A nanobody against a Diversispora HMG box protein

A helical phenylalanine, with leucine and isoleucine neighbors and a polar rim, marks this site on the HMG box domain-containing protein from Diversispora. Every structure described here, and every gain, loss or tie, was computed rather than measured.

Target sequence: MDLQTRANNLLINLNIHPPPNIENVINSKNFKKSSRRHGNYTGFKLLRFNVANKSKLLGENNPFIISKISNFLWENSTKREKSEYIDLAKRIKALLRNKKMTIP

Starting nanobody (VHH): QVQLVESGGGLVQVGGSLRLSCVVSGSTRYIVNMGWYRQAPGKRREMVADINFLGDTKYAGSVKGRFTISRDNAKKTSYLQMNNVKPEDTGVYYCRLQQKDEYWGQGTQVTVSS

Here is the predicted structure of the unmutated complex.
């Protein structure tokens, strides 16, 4: 199956709005690996993270396909949908900052 | 309640050009795959052109080099530019939207006069 057909099938079956619960994000294995390397979270990065996770569950791991779909979904999301991901990113930043401040 | 509305069909002389449009309305946020099919009297409906959400296209061999499919995601519209038309291009042209479900337009008649 070619890359075009795989990307089409993935997009048809993806549902990434609304964003996942904050607990599901911060407790995931892939997020913990990512947060060790870079702490700057944006709404788009969280949308891409959600696309990657759901794509893996659907049997798609190709990063090129995941990037193409993430760009498309972000560009075609409403202002409200984007703001939900942006708000999630702000809440995660605040949560991680508070953990650092409360633990010696 | 997704609806597809084709426009731009009509009479065109052999060698001429025609542009078909298909506007998607209703409760759909994204346009995944769009396509154009056609049916001549007494024949089965056949694929003419297809375009996916990335802009990749496929064409029937009989129309390659003469027809061009395109899309405008902001307008939820697909276009079929028909150039150098031939008598065998005569038929009803149907817009197809493939999301999770499949949707079809009512069709628009194209008649190529010799």
């Amino acid at each position: 199956m070619d890359l075009q057909t795989r990307a089409n099938n993935l997009l048809i079956n993806l549902n990434i709005h609304p964003p996942p619960n904050i607990e599901n994000v911060i407790n995931s294995k892939n997020f913990k690996k990512s947060s060790r390397r870079h702490g700057n979270y944006t709404g788009f990065k969280l949308l891409r993270f959600n696309v990657a996770n759901k794509s893996k569950l659907l049997g798609e791991n190709n990063p090129f396909i995941i990037s193409k779909i993430s760009n498309f979904l972000w560009e075609n999301s409403t202002k409200r949908e984007k703001s939900e991901y942006i708000d999630l990113a702000k809440r995660i930043k605040a949560l991680l900052r508070n953990k650092k401040m409360t633990i010696p | 309640q997704v609806q597809l509305v084709e426009s731009g069909g009509g009479l065109v002389q052999v060698g001429g050009s025609l542009r078909l449009s298909c506007v998607v309305s209703g409760s759909t946020r994204y346009i995944v795959n769009m396509g154009w099919y056609r049916q001549a009297p007494g024949k089965r409906r056949e694929m003419v052109a297809d375009i996916n959400f990335l802009g990749d296209t496929k064409y029937a061999g009989s129309v390659k080099g003469r027809f061009t499919i395109s899309r405008d995601n902001a307008k939820k519209t697909s276009y079929l530019q028909m150039n150098n038309v031939k008598p065998e291009d005569t038929g009803v042209y149907y817009c197809r939207l493939q999301q999770k479900d499949e949707y079809w337009g009512q069709g628009t008649q194209v008649t190529v006069s010799s």

Numbering runs sequentially along each chain, not by an antibody scheme. In the starting model, the binder's CDR1 and CDR2 made most of the contacts, largely with the target's helices. Each step altered the baseline, the best design up to that point, and all changes were to the binder.

1. Y30A in CDR1 was paired with F53L in CDR2. The tyrosine had rested against the target's F72, L73 and N76, and the phenylalanine against its A7, N8, L11, I69 and F72. The variant was predicted to bind worse and was dropped. It could not be placed reliably on the target. Removing both rings probably left too little hydrophobic surface, though the cost could not be divided between them.

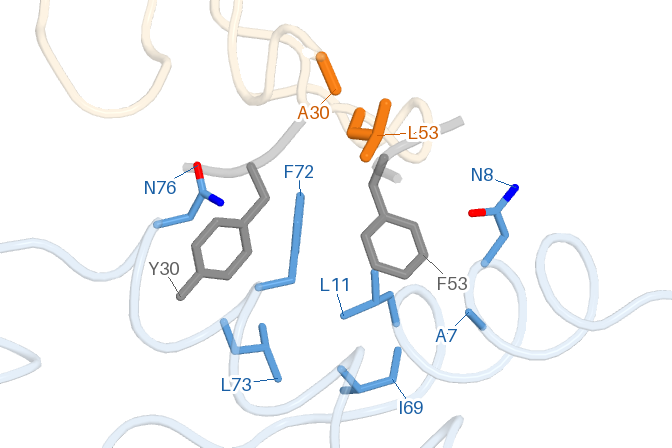
F53L and Y30A near target L11, I69, F72 and L73, with old side chains gray, new ones orange and target residues blue. Dashes in these pictures mark polar contacts in a single prediction; the description keeps to bonds found in a majority of the models.

2. Both L54F and K58R fell in CDR2, where the leucine lay against target K68 and the lysine grazed target Q4. The pair came out behind in the prediction and was set aside. With no dependable model of the complex, neither new side chain could be assigned contacts.

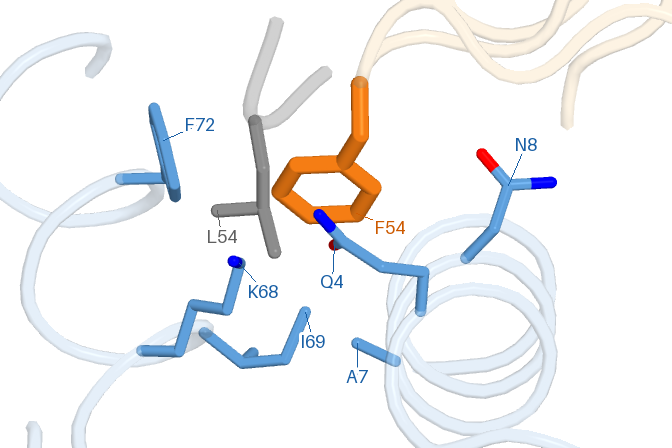
L54F with target Q4, A7, K68 and F72.

3. K58R was then made alone, replacing the lysine that brushed target Q4. Predicted affinity increased, and this became the baseline. The arginine formed a salt bridge with target D2 and leaned on Q4, probably helped by the reach of its broad guanidinium group. By implication, L54F had been the liability in step 2.

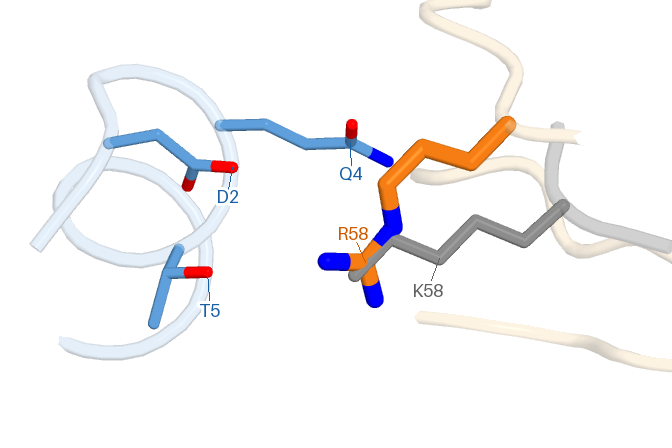
K58R with target D2, Q4 and T5.

4. F53Y added a hydroxyl to the ring lying among target A7, L11, I69 and F72, while D56G removed a CDR2 side chain that met target Q4. The design underperformed badly in silico and was discarded. Its binding mode was unresolved. A hydroxyl may be costly to bury there, but glycine could also have loosened the loop.

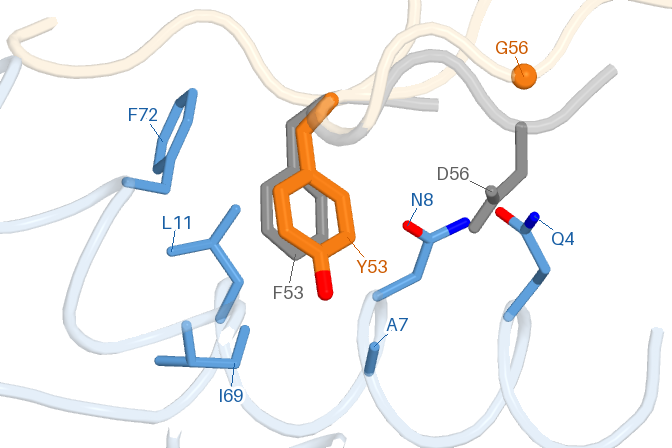
F53Y and D56G with target Q4, L11, I69 and F72.

5. L54W put an indole in place of the leucine beside target K68. The change was computed to be favorable and was kept. Tryptophan retained K68 and also covered target Q4, A7 and F64. Nearby, binder N52 switched its hydrogen bond from target N8 to Q4 and binder F53 reached K68, while binder Y30 and V32 lost touch with target L11 and I12, respectively. The wider coverage plausibly outweighed those losses, although aromatic character alone had not sufficed with L54F.

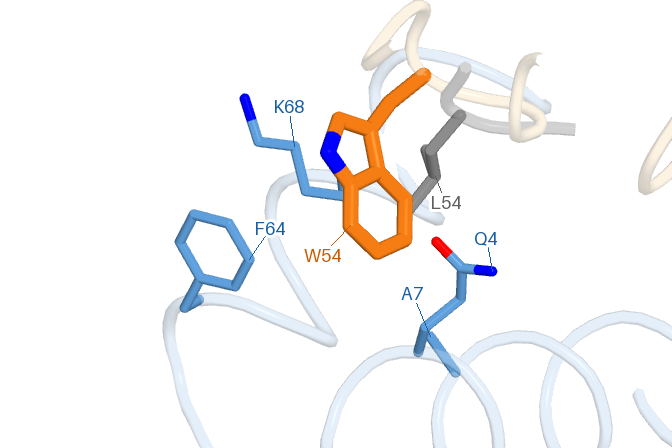
L54W with target Q4, A7, F64 and K68.

6. R29F replaced the CDR1 arginine salt-bridged to target E81, and W54Q replaced the indole spanning target Q4, A7, F64 and K68. Predicted affinity decreased sharply, so the baseline stood. No credible arrangement of the complex emerged. Losing the charge pair, the broad nonpolar face, or both could have been responsible.

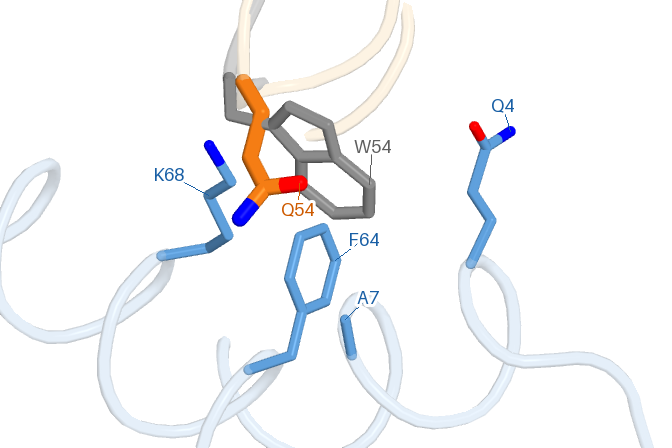
W54Q, laid onto the earlier design's pose, with target Q4, A7, F64 and K68.

7. N52D altered the CDR2 asparagine hydrogen-bonded to target Q4, and K100R the CDR3 lysine at the edge of target I12. This variant was predicted to bind far worse and went no further. Its position on the target was uncertain. Aspartate cannot donate a hydrogen bond as asparagine does and is costlier to bury, but the arginine could not be cleared of blame.

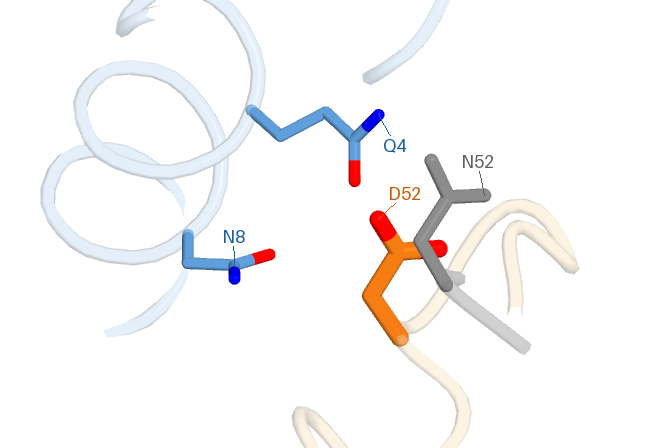
N52D with target Q4 and N8.

8. Y30I and K100V introduced branched aliphatic side chains where tyrosine had covered target F72, L73 and N76 and lysine had skimmed target I12. The combination came out far behind in the prediction and was rejected. No trustworthy complex was obtained. Isoleucine may be a poor substitute for a long, flat ring, though the valine confounded that reading.

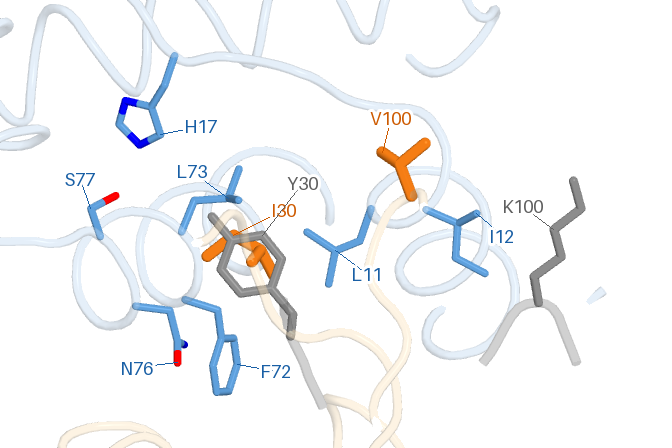
Y30I and K100V with target I12, F72, L73 and N76.

9. Y30L came with F53N. The outgoing rings shared target F72, with the tyrosine also contacting L73 and N76, and the phenylalanine A7, L11, K68 and I69. Together the changes were computed to be strongly unfavorable, and neither was retained. As in step 1, removing both aromatics left the docking undefined, this time with a polar amide at a position that had faced mostly nonpolar groups.

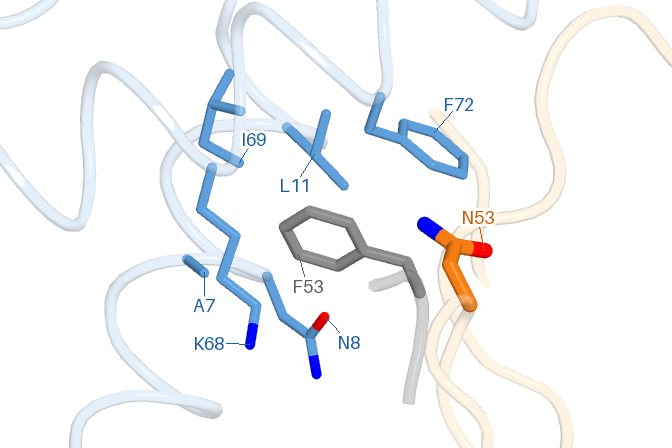
F53N with target A7, L11, I69 and F72.

10. D56S in CDR2 and Q98L in CDR3 replaced residues that had no persistent contact with the target in this baseline. The variant outperformed it in silico, and both changes were carried forward. Neither new side chain made a consistent contact at this stage, so the interface did not explain the gain.

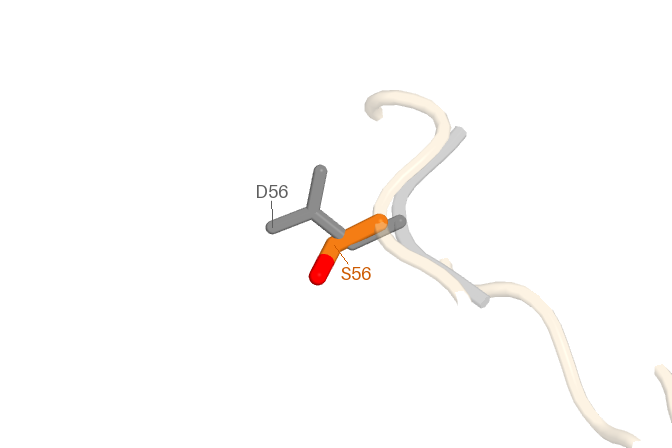
D56S, with no target residue close enough to be drawn.

11. V32K exchanged the CDR1 valine nestled against target N8 and L11 for a lysine. Predicted affinity decreased steeply, and the valine stayed. The variant had no reliable placement. A long, charged side chain probably fitted poorly in a close, partly hydrophobic spot.

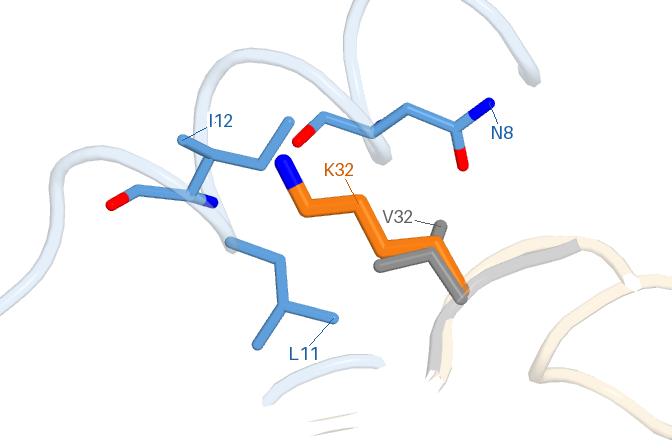
V32K, laid onto the earlier design's pose, with target N8, L11 and I12.

12. F53W enlarged the ring seated among target A7, L11, K68, I69 and F72. The design was predicted to bind much worse and was not kept. Yet tryptophan preserved those contacts and added a hydrogen bond to target N8, while binder N52 lost its packing against target Q4. The contacts hardly accounted for so large a drop; the indole may have strained a space sized for phenylalanine.

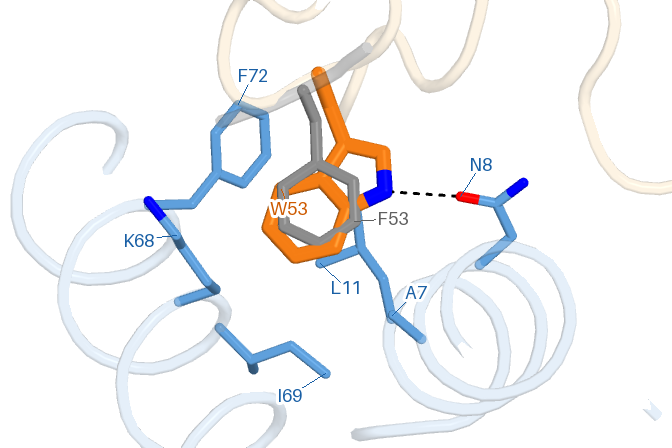
F53W with target N8, L11, I69 and F72.

13. F53H changed the same ring, central to the patch around target L11, I69 and F72, and K100P replaced the lysine just reaching target I12. The pair underperformed by a wide margin in silico and was abandoned. The modelled complex was too uncertain to read. Histidine is smaller and more polar than phenylalanine, while proline could independently have distorted CDR3.

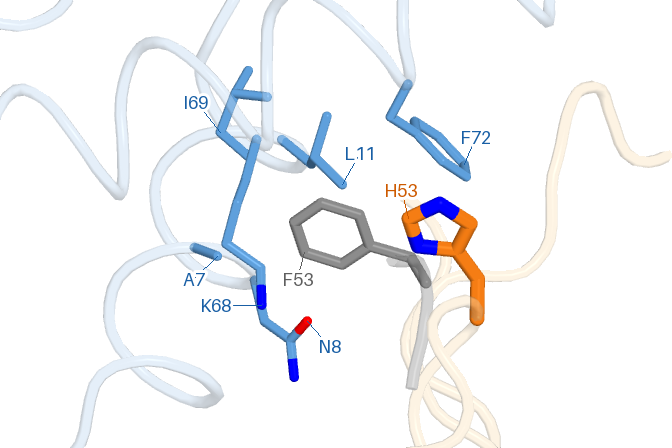
F53H with target A7, L11, I69 and F72.

14. W54G removed the side chain lying across target Q4, A7, F64 and K68. It came out behind in the prediction, so tryptophan remained. Glycine made only a glancing contact with target F72. Binder N52 moved its hydrogen bond from target Q4 back to N8, which binder F53 also touched again. The complex survived, suggesting that the indole added useful surface without being essential for docking.

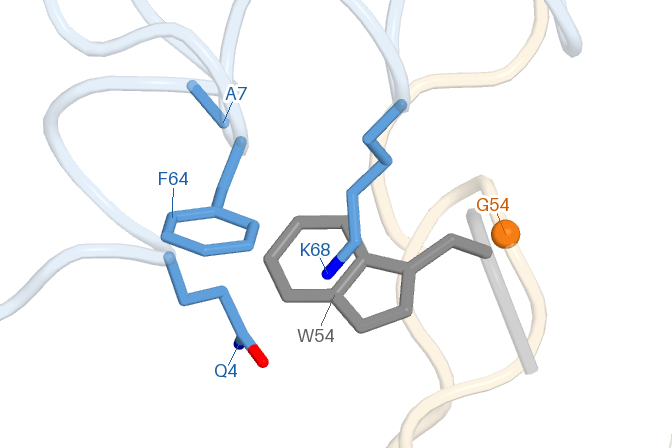
W54G with target Q4, A7, F64 and K68.

15. F53K substituted lysine for the ring surrounded by target A7, L11, K68, I69 and F72. This was computed to be highly unfavorable and was discarded. No convincing bound arrangement was found. The change traded a rigid hydrophobic ring for a flexible cation near the target's own K68, which likely cost packing and added repulsion.

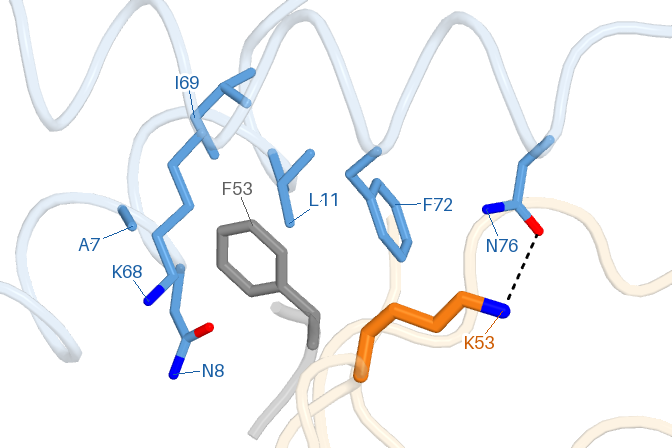
F53K with target L11, K68, I69 and F72.

16. N33K altered a CDR1 residue lightly touching target Q4 and N8, while F53P removed the ring from the patch around target I69 and F72. The variant was predicted to bind far worse, leaving the baseline in place. Its docking was again ambiguous. Proline could neither fill the ring's space nor easily adopt every loop conformation, though the lysine may have contributed too.

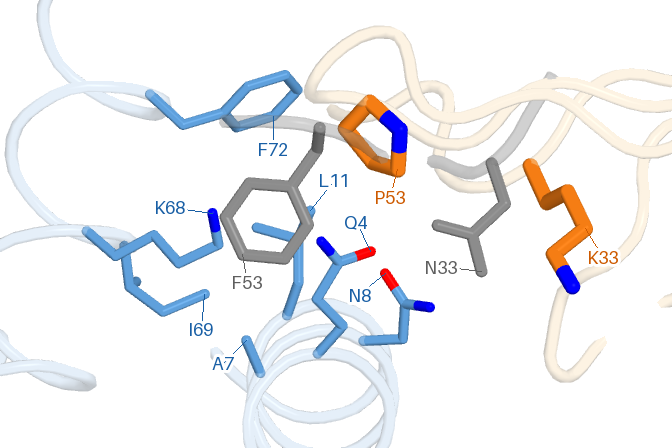
F53P and N33K with target Q4, N8, I69 and F72.

17. T28I changed a CDR1 residue with no lasting target contact, and Q99T a CDR3 residue on the fringe of target I12. Predicted affinity increased, and the pair entered the baseline. Isoleucine made no stable contact and threonine still only brushed I12. Elsewhere, binder V32 regained I12, and binder R58 recovered contacts with target D2 and Q4 that had lapsed, while binder N52 lost its hydrogen bond to Q4. The benefit may have been indirect, through loop positioning, and could not be credited to either change alone.

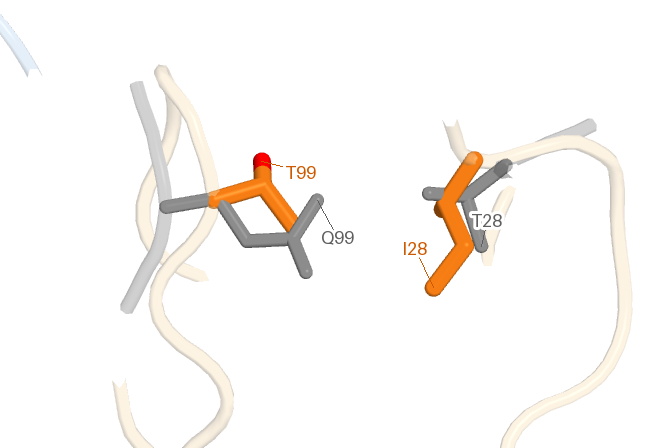
Q99T and T28I, with the old binder laid onto the new pose and no target residue near enough to draw.

18. N33S shortened the CDR1 residue grazing target N8, and E102I replaced a CDR3 glutamate with no regular target contact. Predicted affinity was essentially unchanged, and the baseline was retained. Serine still grazed N8, isoleucine found no partner, and binder V32 slipped off target I12. Both altered positions appeared peripheral.

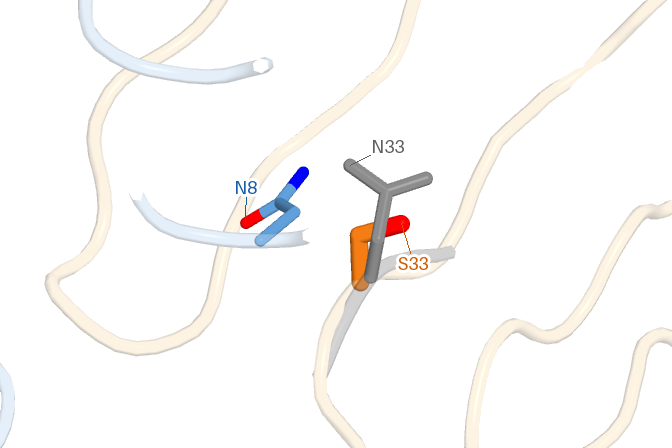
N33S with target N8.

The best design overall came from step 17 and carried T28I, L54W, D56S, K58R, Q98L and Q99T. It was predicted to bind far better than the start, with a confidently modelled interface.

Final sequence: QVQLVESGGGLVQVGGSLRLSCVVSGSIRYIVNMGWYRQAPGKRREMVADINFWGSTRYAGSVKGRFTISRDNAKKTSYLQMNNVKPEDTGVYYCRLLTKDEYWGQGTQVTVSS

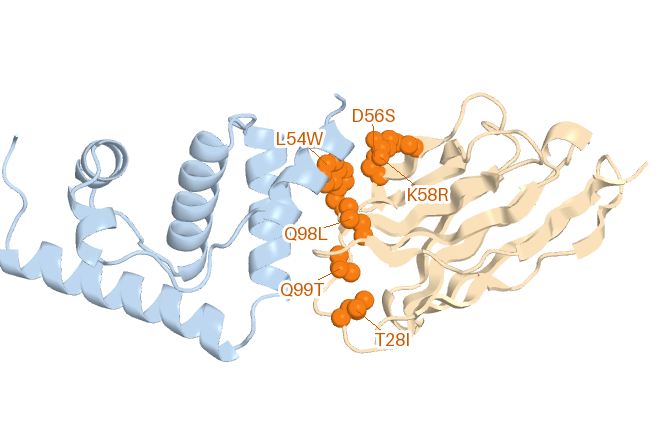
The final complex, target pale blue and binder pale orange, with side chains that differ from the start as orange spheres.

The predictions favored a closely fitted hydrophobic center. Binder F53 sat among target A7, L11, K68, I69 and F72, and every variant replacing it fell behind, although only tryptophan and lysine were tested alone. Beside it, the favored residues were tryptophan at binder position 54, covering target Q4, A7, F64 and K68, and a compact valine at 32, against target N8, L11 and I12. Binder Y30 covered target L11, F72, L73 and N76; its ring looked worth keeping, though it was never changed alone.

At the rim, the predictions favored arginine at binder position 58, which in the final model paired with target D2 and hydrogen-bonded to T5. That model also had binder R29 salt-bridged to target E81, N52 against Q4, S56 hydrogen-bonded to Q4, L98 against I12, and K100 hydrogen-bonded to N15 and the L14 backbone, none of them tested in isolation. The clearest things to avoid, on these computed results, were lysine at binder position 32 or 53, a larger ring at 53, and removal of the side chain at 54.